Mutations in an antibody against ribosomal protein uL23

The target is large ribosomal subunit protein uL23 from Thermus thermophilus.

Target sequence: MKTAYDVILAPVLSEKAYAGFAEGKYTFWVHPKATKTEIKNAVETAFKVKVVKVNTLHVRGKKKRLGRYLGKRPDRKKAIVQVAPGQKIEALEGLI

Starting antibody Fv, numbered sequentially along each chain: VH: QITLKESGPTLVKPTQTLTLTCTVSGFDVEHYIIHWIRQPPGKALEWLGVILWDGRKGYNAAFMSRLTITKDNSKNQVVLTMNNMDPVDTATYYCARATFVLRAMYYWGQGTLVTVSS VL: DIQMTQSPSSLSASVGDRVTITCKASQDKPIPVAWYQQKPGKAPKLLIYDASKRFTGVPDRFSGSGYGTDFTFTISSLQPEDIATYFCQQEYKYTSTFGQGTKLEIK

In silico complex, binder last:
């Protein structure tokens, strides 16, 4: 069962995602079943910012060896969240 | 159903190395924060350390020299290794889940008692 | 490096009483504080996070407050099932410290 606490899972800190910080864009791994509205509400609640736009991206799971088994990682979801001008998510700034 | 389960030896001799495995089910460990906590019988909770979603680690300074936490995302496992065990390390050992957003430990394993004696 | 000093170490109260437990942090930092309930032989359960927010499913008789170094946990009307040990916990830069616990008993 997805709870409100499981909507935002972890930040994405790639070079591309990091470059977006200057524009108020923050990228997160999110629950695969999370909607854009749920993501907006979760970010606003967790970080006390205003979210003006959410884009989501589906990331296909890759096949992976698990000992003698050929397994598959689950499909994943990213969200790119645009905060209002002049706002920052300070929790992410501290990870740099 | 979300579960965390600690497994490993229940009896360890002094000076030996303890290895405990936290196996998680109902979620992919990769994007979560996993803590290790212990509790000596009748005593307070002691935080041992943490492994983050990206593999970065944090340790309690009191245990840092003998403690290692690793993660295998493909097995949905987090492993605690603690060197040079002593009878004062006798405790119930827990793993617990948090996220980047809710950093408090809101799902816990049932715990496993580890006794250190000769 | 941040110590949490929890008081009292034990407490006896009657059903229906208001119960208050405190934690003091050794440093004045903007730290998230959580409160946990632990019944004998069981893992702790999260009750309160971010000093004052109730976790999902936690009855509204449980509350938390505090700022700076002083944090308070309250049970507004003690119930028989609230017999447990209660712990505060702080998190700062991904490291954590627990208070020493408060054992709560019913008269």
């Amino acid at each position: 069962m997805k709870t409100a606490y499981d909507v935002i899972l972890a930040p994405v800190l790639s070079e591309k995602a990091y470059a977006g910080f200057a524009e108020g864009k923050y990228t997160f791994w999110v629950h695969p079943k999370a909607t854009k509205t749920e993501i907006k509400n979760a970010v606003e609640t967790a970080f006390k910012v205003k979210v003006v736009k959410v884009n989501t991206l589906h990331v296909r799971g890759k096949k992976k060896r698990l000992g003698r088994y050929l397994g598959k990682r689950p499909d994943r979801k990213k969200a790119i969240v645009q905060v209002a001008p002049g706002q920052k998510i300070e929790a992410l700034e501290g990870l740099i | 159903q979300i579960t965390l389960k600690e497994s490993g030896p229940t009896l360890v001799k002094p000076t030996q190395t303890l290895t405990l495995t936290c196996t998680v089910s109902g979620f992919d460990v990769e994007h979560y924060i996993i803590h290790w906590i212990r509790q000596p019988p009748g005593k307070a909770l002691e935080w041992l350390g943490v492994i983050l979603w990206d593999g970065r680690k944090g340790y309690n300074a009191a245990f840092m020299s003998r403690l290692t936490i690793t993660k295998d995302n493909s097995k949905n496992q987090v492993v605690l290794t603690m060197n040079n065990m002593d009878p004062v390390d006798t405790a119930t050992y827990y793993c617990a889940r948090a996220t980047f957003v809710l950093r408090a430990m809101y799902y816990w394993g049932q715990g496993t008692l580890v006794t250190v004696s000769s | 490096d941040i110590q949490m000093t929890q008081s009292p170490s034990s407490l006896s109260a009657s059903v229906g009483d208001r119960v208050t437990i405190t934690c003091k942090a050794s440093q004045d930092k903007p730290i998230p504080v959580a409160w946990y309930q632990q019944k004998p032989g069981k893992a702790p359960k999260l009750l309160i996070y971010d000093a004052s927010k109730r976790f999902t499913g936690v009855p509204d008789r449980f509350s938390g407050s505090g700022y700076g170094t002083d944090f308070t946990f309250t049970i507004s009307s003690l119930q028989p099932e609230d017999i447990a040990t209660y712990f505060c916990q702080q998190e700062y830069k991904y490291t954590s410290t627990f208070g020493q616990g408060t054992k709560l008993e019913i008269k």

All structures and binding effects here are computational predictions, not experimental measurements.

Round 1. Problem: What do VH H31L and VH R56E do to the starting design? Solution: The modelled interaction stays about the same, and neither mutation is kept. Leucine rests against target L9, W29 and R76, as histidine does. Glutamate gives up only a glancing contact with target L95, so little changes at the interface.

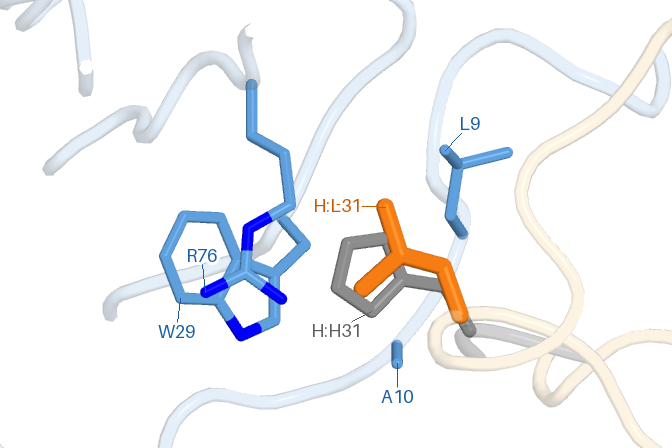
VH H31L, with the old side chain gray, the new one orange, and target L9, W29 and R76 blue. In every panel, a dashed line is a polar contact in that particular model; only those that persist from model to model count as bonds in the text.

Round 2. Problem: How does VH T99N, in CDR-H3, compare with the start? Solution: Predicted binding is essentially unchanged, so threonine stays. Asparagine replaces faint contacts with a hydrogen bond to the target Y5 backbone, but VL Y49 loses its packing against that tyrosine, perhaps offsetting the bond.

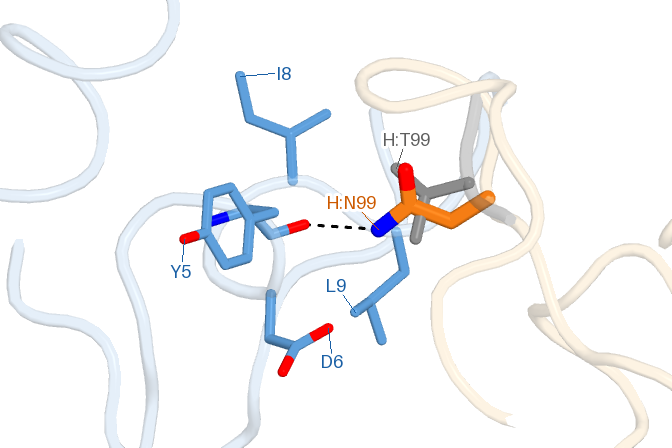
VH T99N beside target Y5, D6, I8 and L9.

Round 3. Problem: What follows from VH T99Q together with VL Y94R, in CDR-L3? Solution: The modelled interaction gets stronger, and both mutations enter the best design so far. Where threonine only grazes the surface, glutamine lies against target Y5 and hydrogen-bonds to the backbone of Y5 and I8. VL R94 loses tyrosine's contact with target L95, and VH R97 and Y106 release target D6. Glutamine's long amide side chain plausibly suits the exposed backbone, though neither mutation is tested alone.

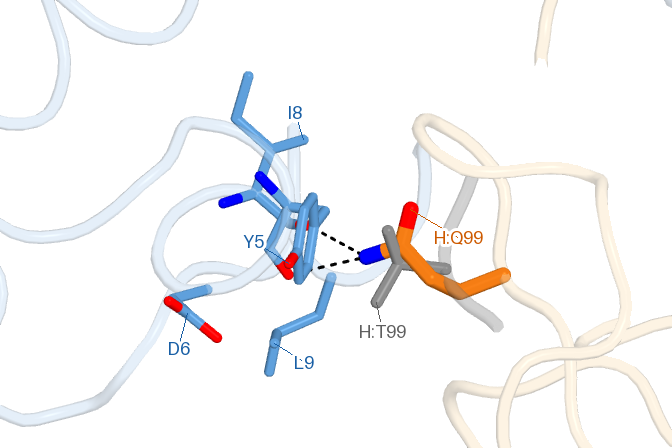
VH T99Q beside target Y5, D6, I8 and L9.

Round 4. Problem: What is the effect of VH F100L, in CDR-H3? Solution: The modelled interaction becomes much weaker, and phenylalanine stays. Its ring sits among target P11, F28, F47, A91, L92 and L95. Leucine picks up target A10 but misses P11, A91 and L95, suggesting that it underfills this hydrophobic pocket.

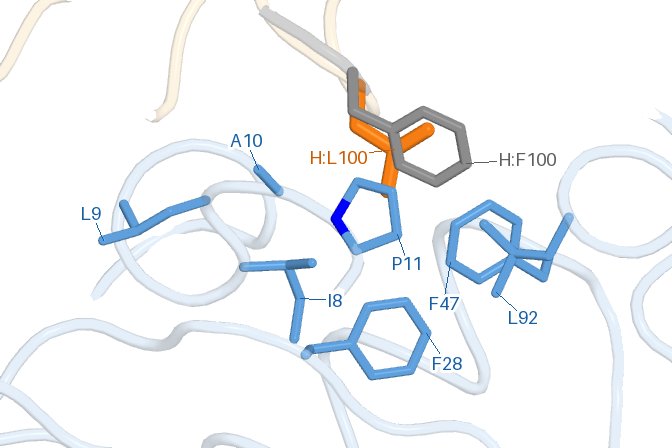
VH F100L among target A10, P11, F28, F47 and L92.

Round 5. Problem: How does the design fare with VH R56W in CDR-H2 and VL T56L in CDR-L2? Solution: The pair weakens the modelled interaction and is dropped. Two hydrogen bonds disappear, from VH R56 to the target L95 backbone and from VL T56 to target Y5. Tryptophan finds no lasting partner, and leucine only brushes target K2. Either mutation could be responsible.

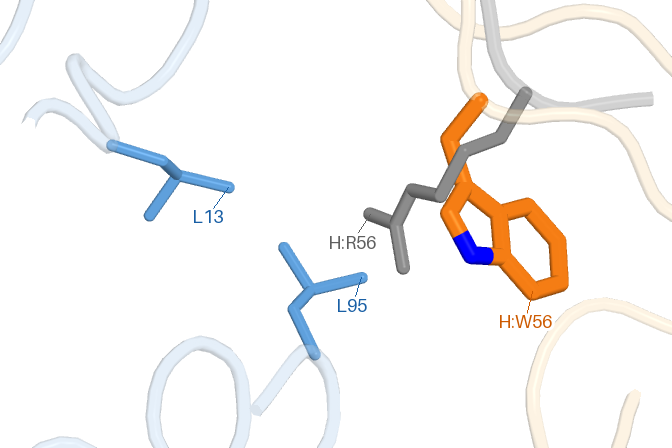
VH R56W with target L13 and L95.

Round 6. Problem: What happens with VH D28E, in CDR-H1, plus VH R56K? Solution: The modelled interaction holds about level, and neither is adopted. Both preserve charge. The longer glutamate reaches target P74, while lysine loses arginine's bond to the target L95 backbone. That bond may be dispensable, or the new contact may compensate.

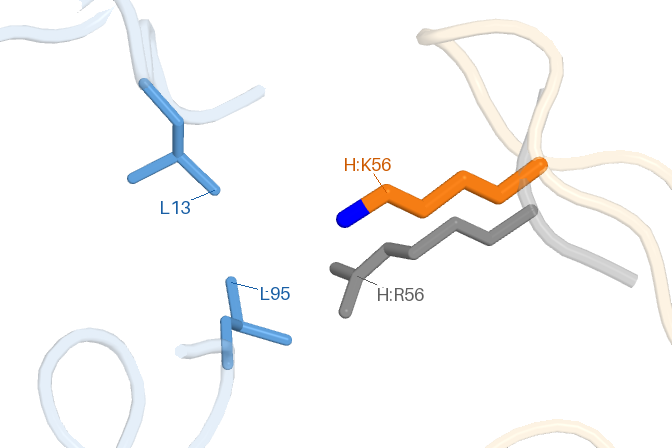
VH R56K with target L13 and L95.

Round 7. Problem: What does VL F55Q, in CDR-L2, do? Solution: It makes the modelled interaction far weaker and is discarded. Both side chains only skim target Y5, so their direct contacts do not explain the drop. Neighboring VL T56 loses its hydrogen bond to that tyrosine, and VH V101 leaves target A4, so the ring may help position nearby residues.

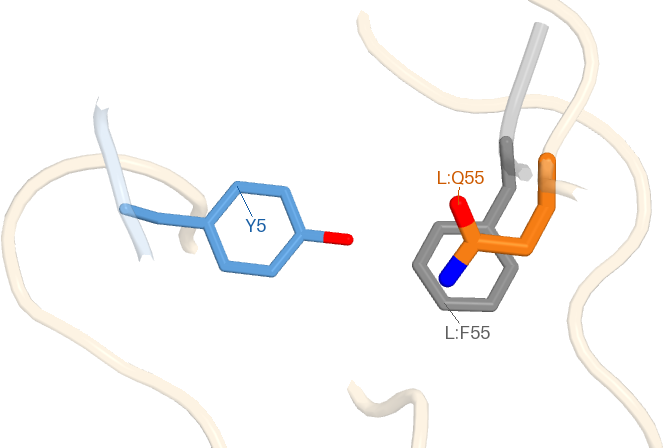
VL F55Q next to target Y5.

Round 8. Problem: What comes of combining VH G55D, in CDR-H2, with VH Q99T? Solution: A much weaker modelled interaction results, so both are rejected. Threonine lacks glutamine's bonds to the backbone of target Y5 and I8, and VH V101 loses target A4 and Y5. VH position 55 has no stable target contact either way, although replacing glycine could strain its loop.

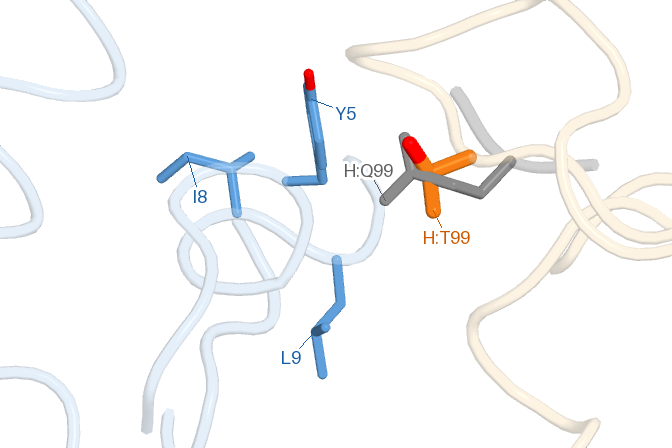
VH Q99T near target Y5, I8 and L9.

Round 9. Problem: And if VH Q99T is paired with VH R56E? Solution: The modelled interaction is again far weaker, and neither is kept. Bonds to the backbone of target Y5, I8 and L95 all vanish. Since VH R56E is tolerated in round 1 and VH Q99T recurs from round 8, losing glutamine is the likelier cause.

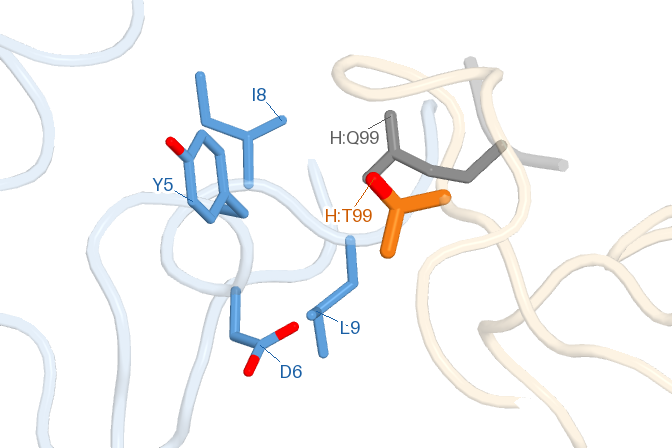
VH Q99T near target Y5, D6, I8 and L9.

Round 10. Problem: How does VH Q99N compare with the best design so far? Solution: Predicted binding hardly moves, and glutamine remains. Asparagine bonds to the target backbone at I8 and L9 instead of Y5 and I8, so either amide seems to serve here. The contacts leave unclear why asparagine offers no advantage over threonine in round 2.

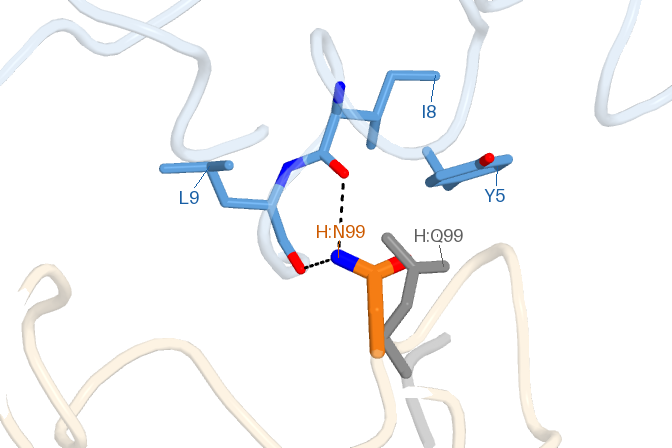
VH Q99N near target Y5, I8 and L9.

Round 11. Problem: What is the outcome of VH F100M? Solution: The modelled interaction weakens sharply, and the mutation is set aside. No reliable pose emerges, so methionine's contacts are unknown. A flexible chain may be a poor substitute for the broad ring lying against target F28, F47 and L92.

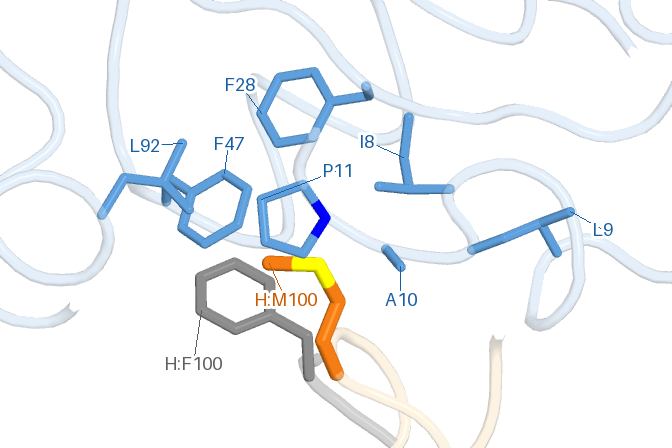
VH F100M with target P11, F28, F47 and L92.

Round 12. Problem: What changes with VH W53M, in CDR-H2? Solution: The modelled interaction gets much weaker, so tryptophan is retained. Methionine still meets target A10 and P11 but loses L95 and the hydrogen bond to the P11 backbone. Tryptophan probably fits because it offers both a wide nonpolar face and an NH donor.

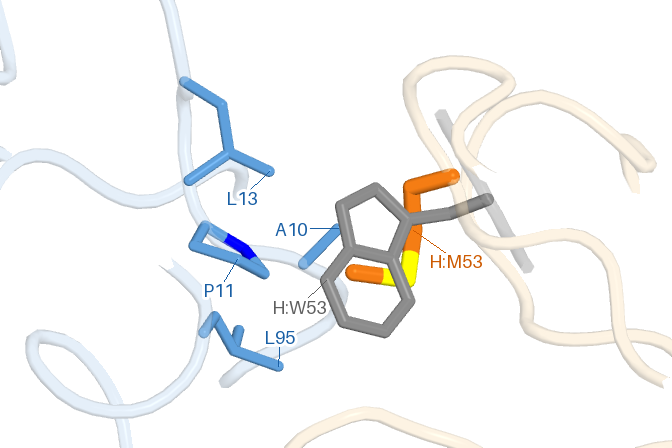
VH W53M beside target A10, P11 and L95.

Round 13. Problem: How does the design respond to VH F100Y? Solution: Its modelled interaction is far weaker, and tyrosine is not kept. The new side chain hydrogen-bonds to the backbone of target A91 and L92, yet loses phenylalanine's packing with target F28, A91 and L95. Accommodating a hydroxyl in this greasy pocket apparently costs more than the bonds repay.

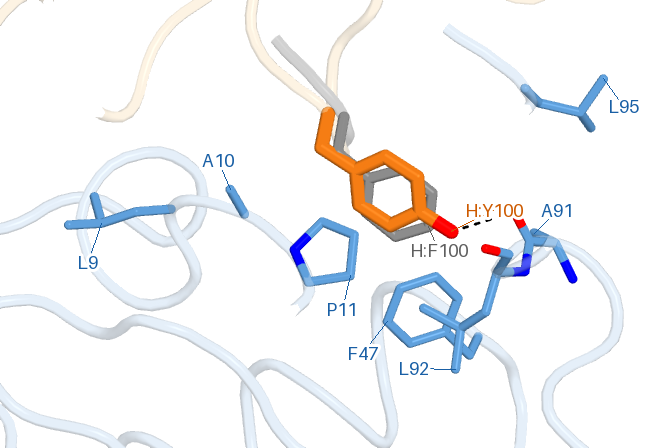
VH F100Y among target P11, F47, A91, L92 and L95.

Round 14. Problem: What do VH H31Y and VH Q99S do together? Solution: They weaken the modelled interaction, and both are dropped. Tyrosine adds target R76 to histidine's contacts with L9 and W29. Serine, however, seems too short for glutamine's bonds to the target Y5 and I8 backbone. That loss could mask a benefit from tyrosine.

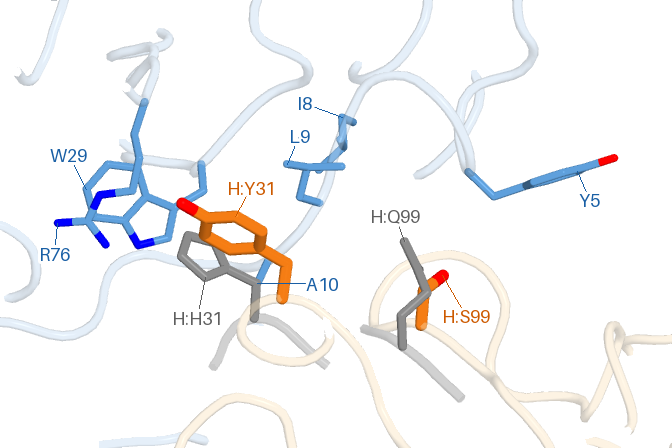
VH H31Y and VH Q99S with target Y5, I8, L9, W29 and R76.

Round 15. Problem: What results from VH W53V with VH Q99Y? Solution: The modelled interaction ends up much weaker, so neither carries forward. Of tryptophan's partners, valine keeps only target A10. Tyrosine leans on target Y5 without glutamine's backbone bonds. The whole pose also shifts, making the two effects hard to separate.

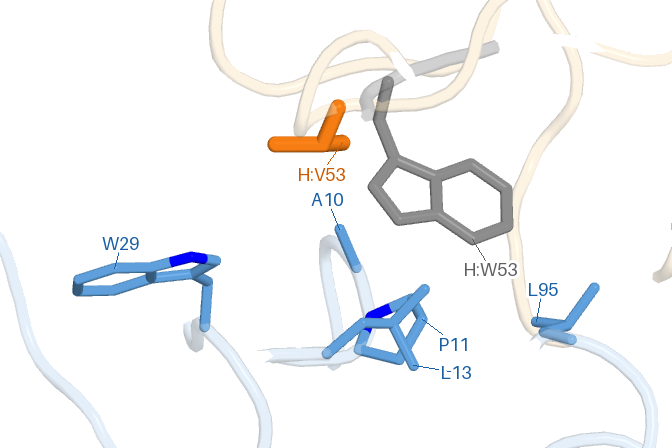
VH W53V with target A10, P11 and L95.

Round 16. Problem: What does VH Q99K bring? Solution: A far weaker modelled interaction, which leaves glutamine in place. The pose is too uncertain to assign contacts. Lysine cannot both donate and accept hydrogen bonds as an amide does, and its charge may be costly to bury beside target Y5 and I8.

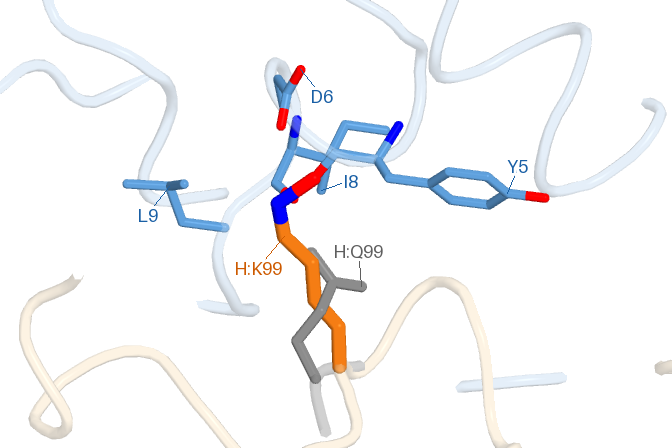
VH Q99K with target Y5, D6, I8 and L9.

Round 17. Problem: What is the effect of VH H31F, in CDR-H1? Solution: The modelled interaction grows stronger, and the mutation joins the best design so far. Phenylalanine keeps histidine's contacts with target L9 and W29 and also reaches R76. A nonpolar ring plausibly suits these side chains, including arginine's flat face. Leucine touches the same three in round 1 without a gain, so aromatic shape may matter, though that design differs elsewhere too.

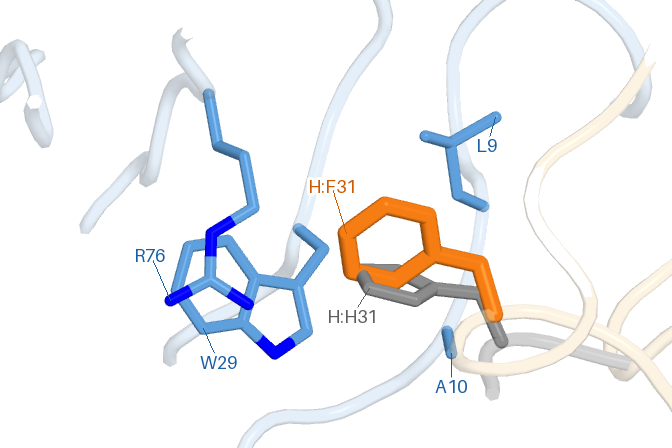
VH H31F beside target L9, W29 and R76.

Round 18. Problem: What happens with VH D54Y, in CDR-H2? Solution: The modelled interaction gets slightly stronger, and tyrosine is kept. Aspartate scarcely reaches target L13, whereas tyrosine lies against L13 and L95 and hydrogen-bonds to the L95 backbone. VH R56 loses its own hold on target L95, an exchange that may explain the small size of the gain.

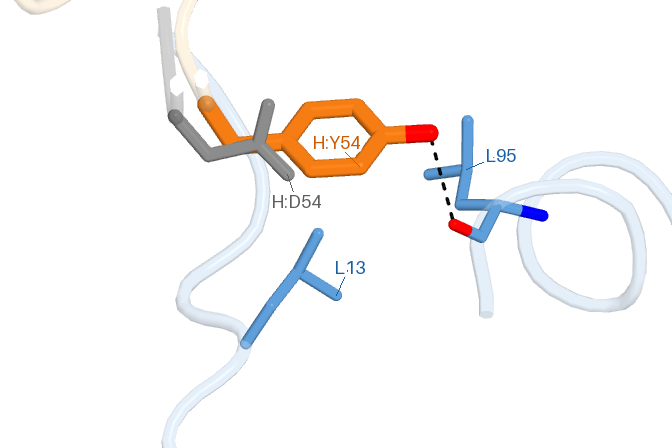
VH D54Y beside target L13 and L95.

The best design overall carries VH H31F, VH D54Y, VH T99Q and VL Y94R. Its interface is confidently predicted, and its modelled interaction is far stronger than that of the start.

Final sequence: VH: QITLKESGPTLVKPTQTLTLTCTVSGFDVEFYIIHWIRQPPGKALEWLGVILWYGRKGYNAAFMSRLTITKDNSKNQVVLTMNNMDPVDTATYYCARAQFVLRAMYYWGQGTLVTVSS VL: DIQMTQSPSSLSASVGDRVTITCKASQDKPIPVAWYQQKPGKAPKLLIYDASKRFTGVPDRFSGSGYGTDFTFTISSLQPEDIATYFCQQEYKRTSTFGQGTKLEIK

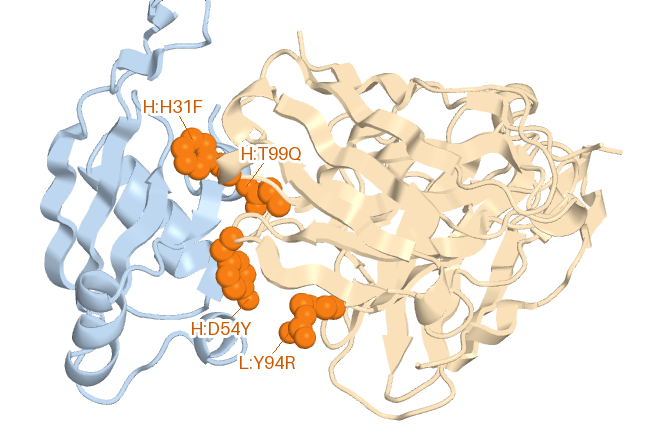
The final complex, with the target pale blue, the binder pale orange and the mutated side chains as orange spheres.

Against uL23, the predictions favor aromatic side chains on hydrophobic patches, combined with hydrogen bonds to exposed backbone. VH position 100 prefers phenylalanine for the pocket around target P11, F47 and L92, and VH 53 prefers tryptophan, which both covers target P11 and bonds to its backbone. VH 99 suits a neutral amide, glutamine or asparagine, along the backbone near target I8. Phenylalanine at VH 31 helps against target L9, W29 and R76, and tyrosine at VH 54 adds a little at target L13 and L95.

Around target Y5, the predictions favor keeping VL F55 and possibly VL T56. VH V101 and L102 also pack there, and VH E30 forms salt bridges with target R73 and R76, though these three binder positions are never varied. The modelled results argue against leucine, methionine or tyrosine at VH 100, smaller side chains at VH 53, glutamine at VL 55 and lysine at VH 99. Threonine, serine and tyrosine at VH 99 also look unfavorable, although each is judged only alongside another mutation.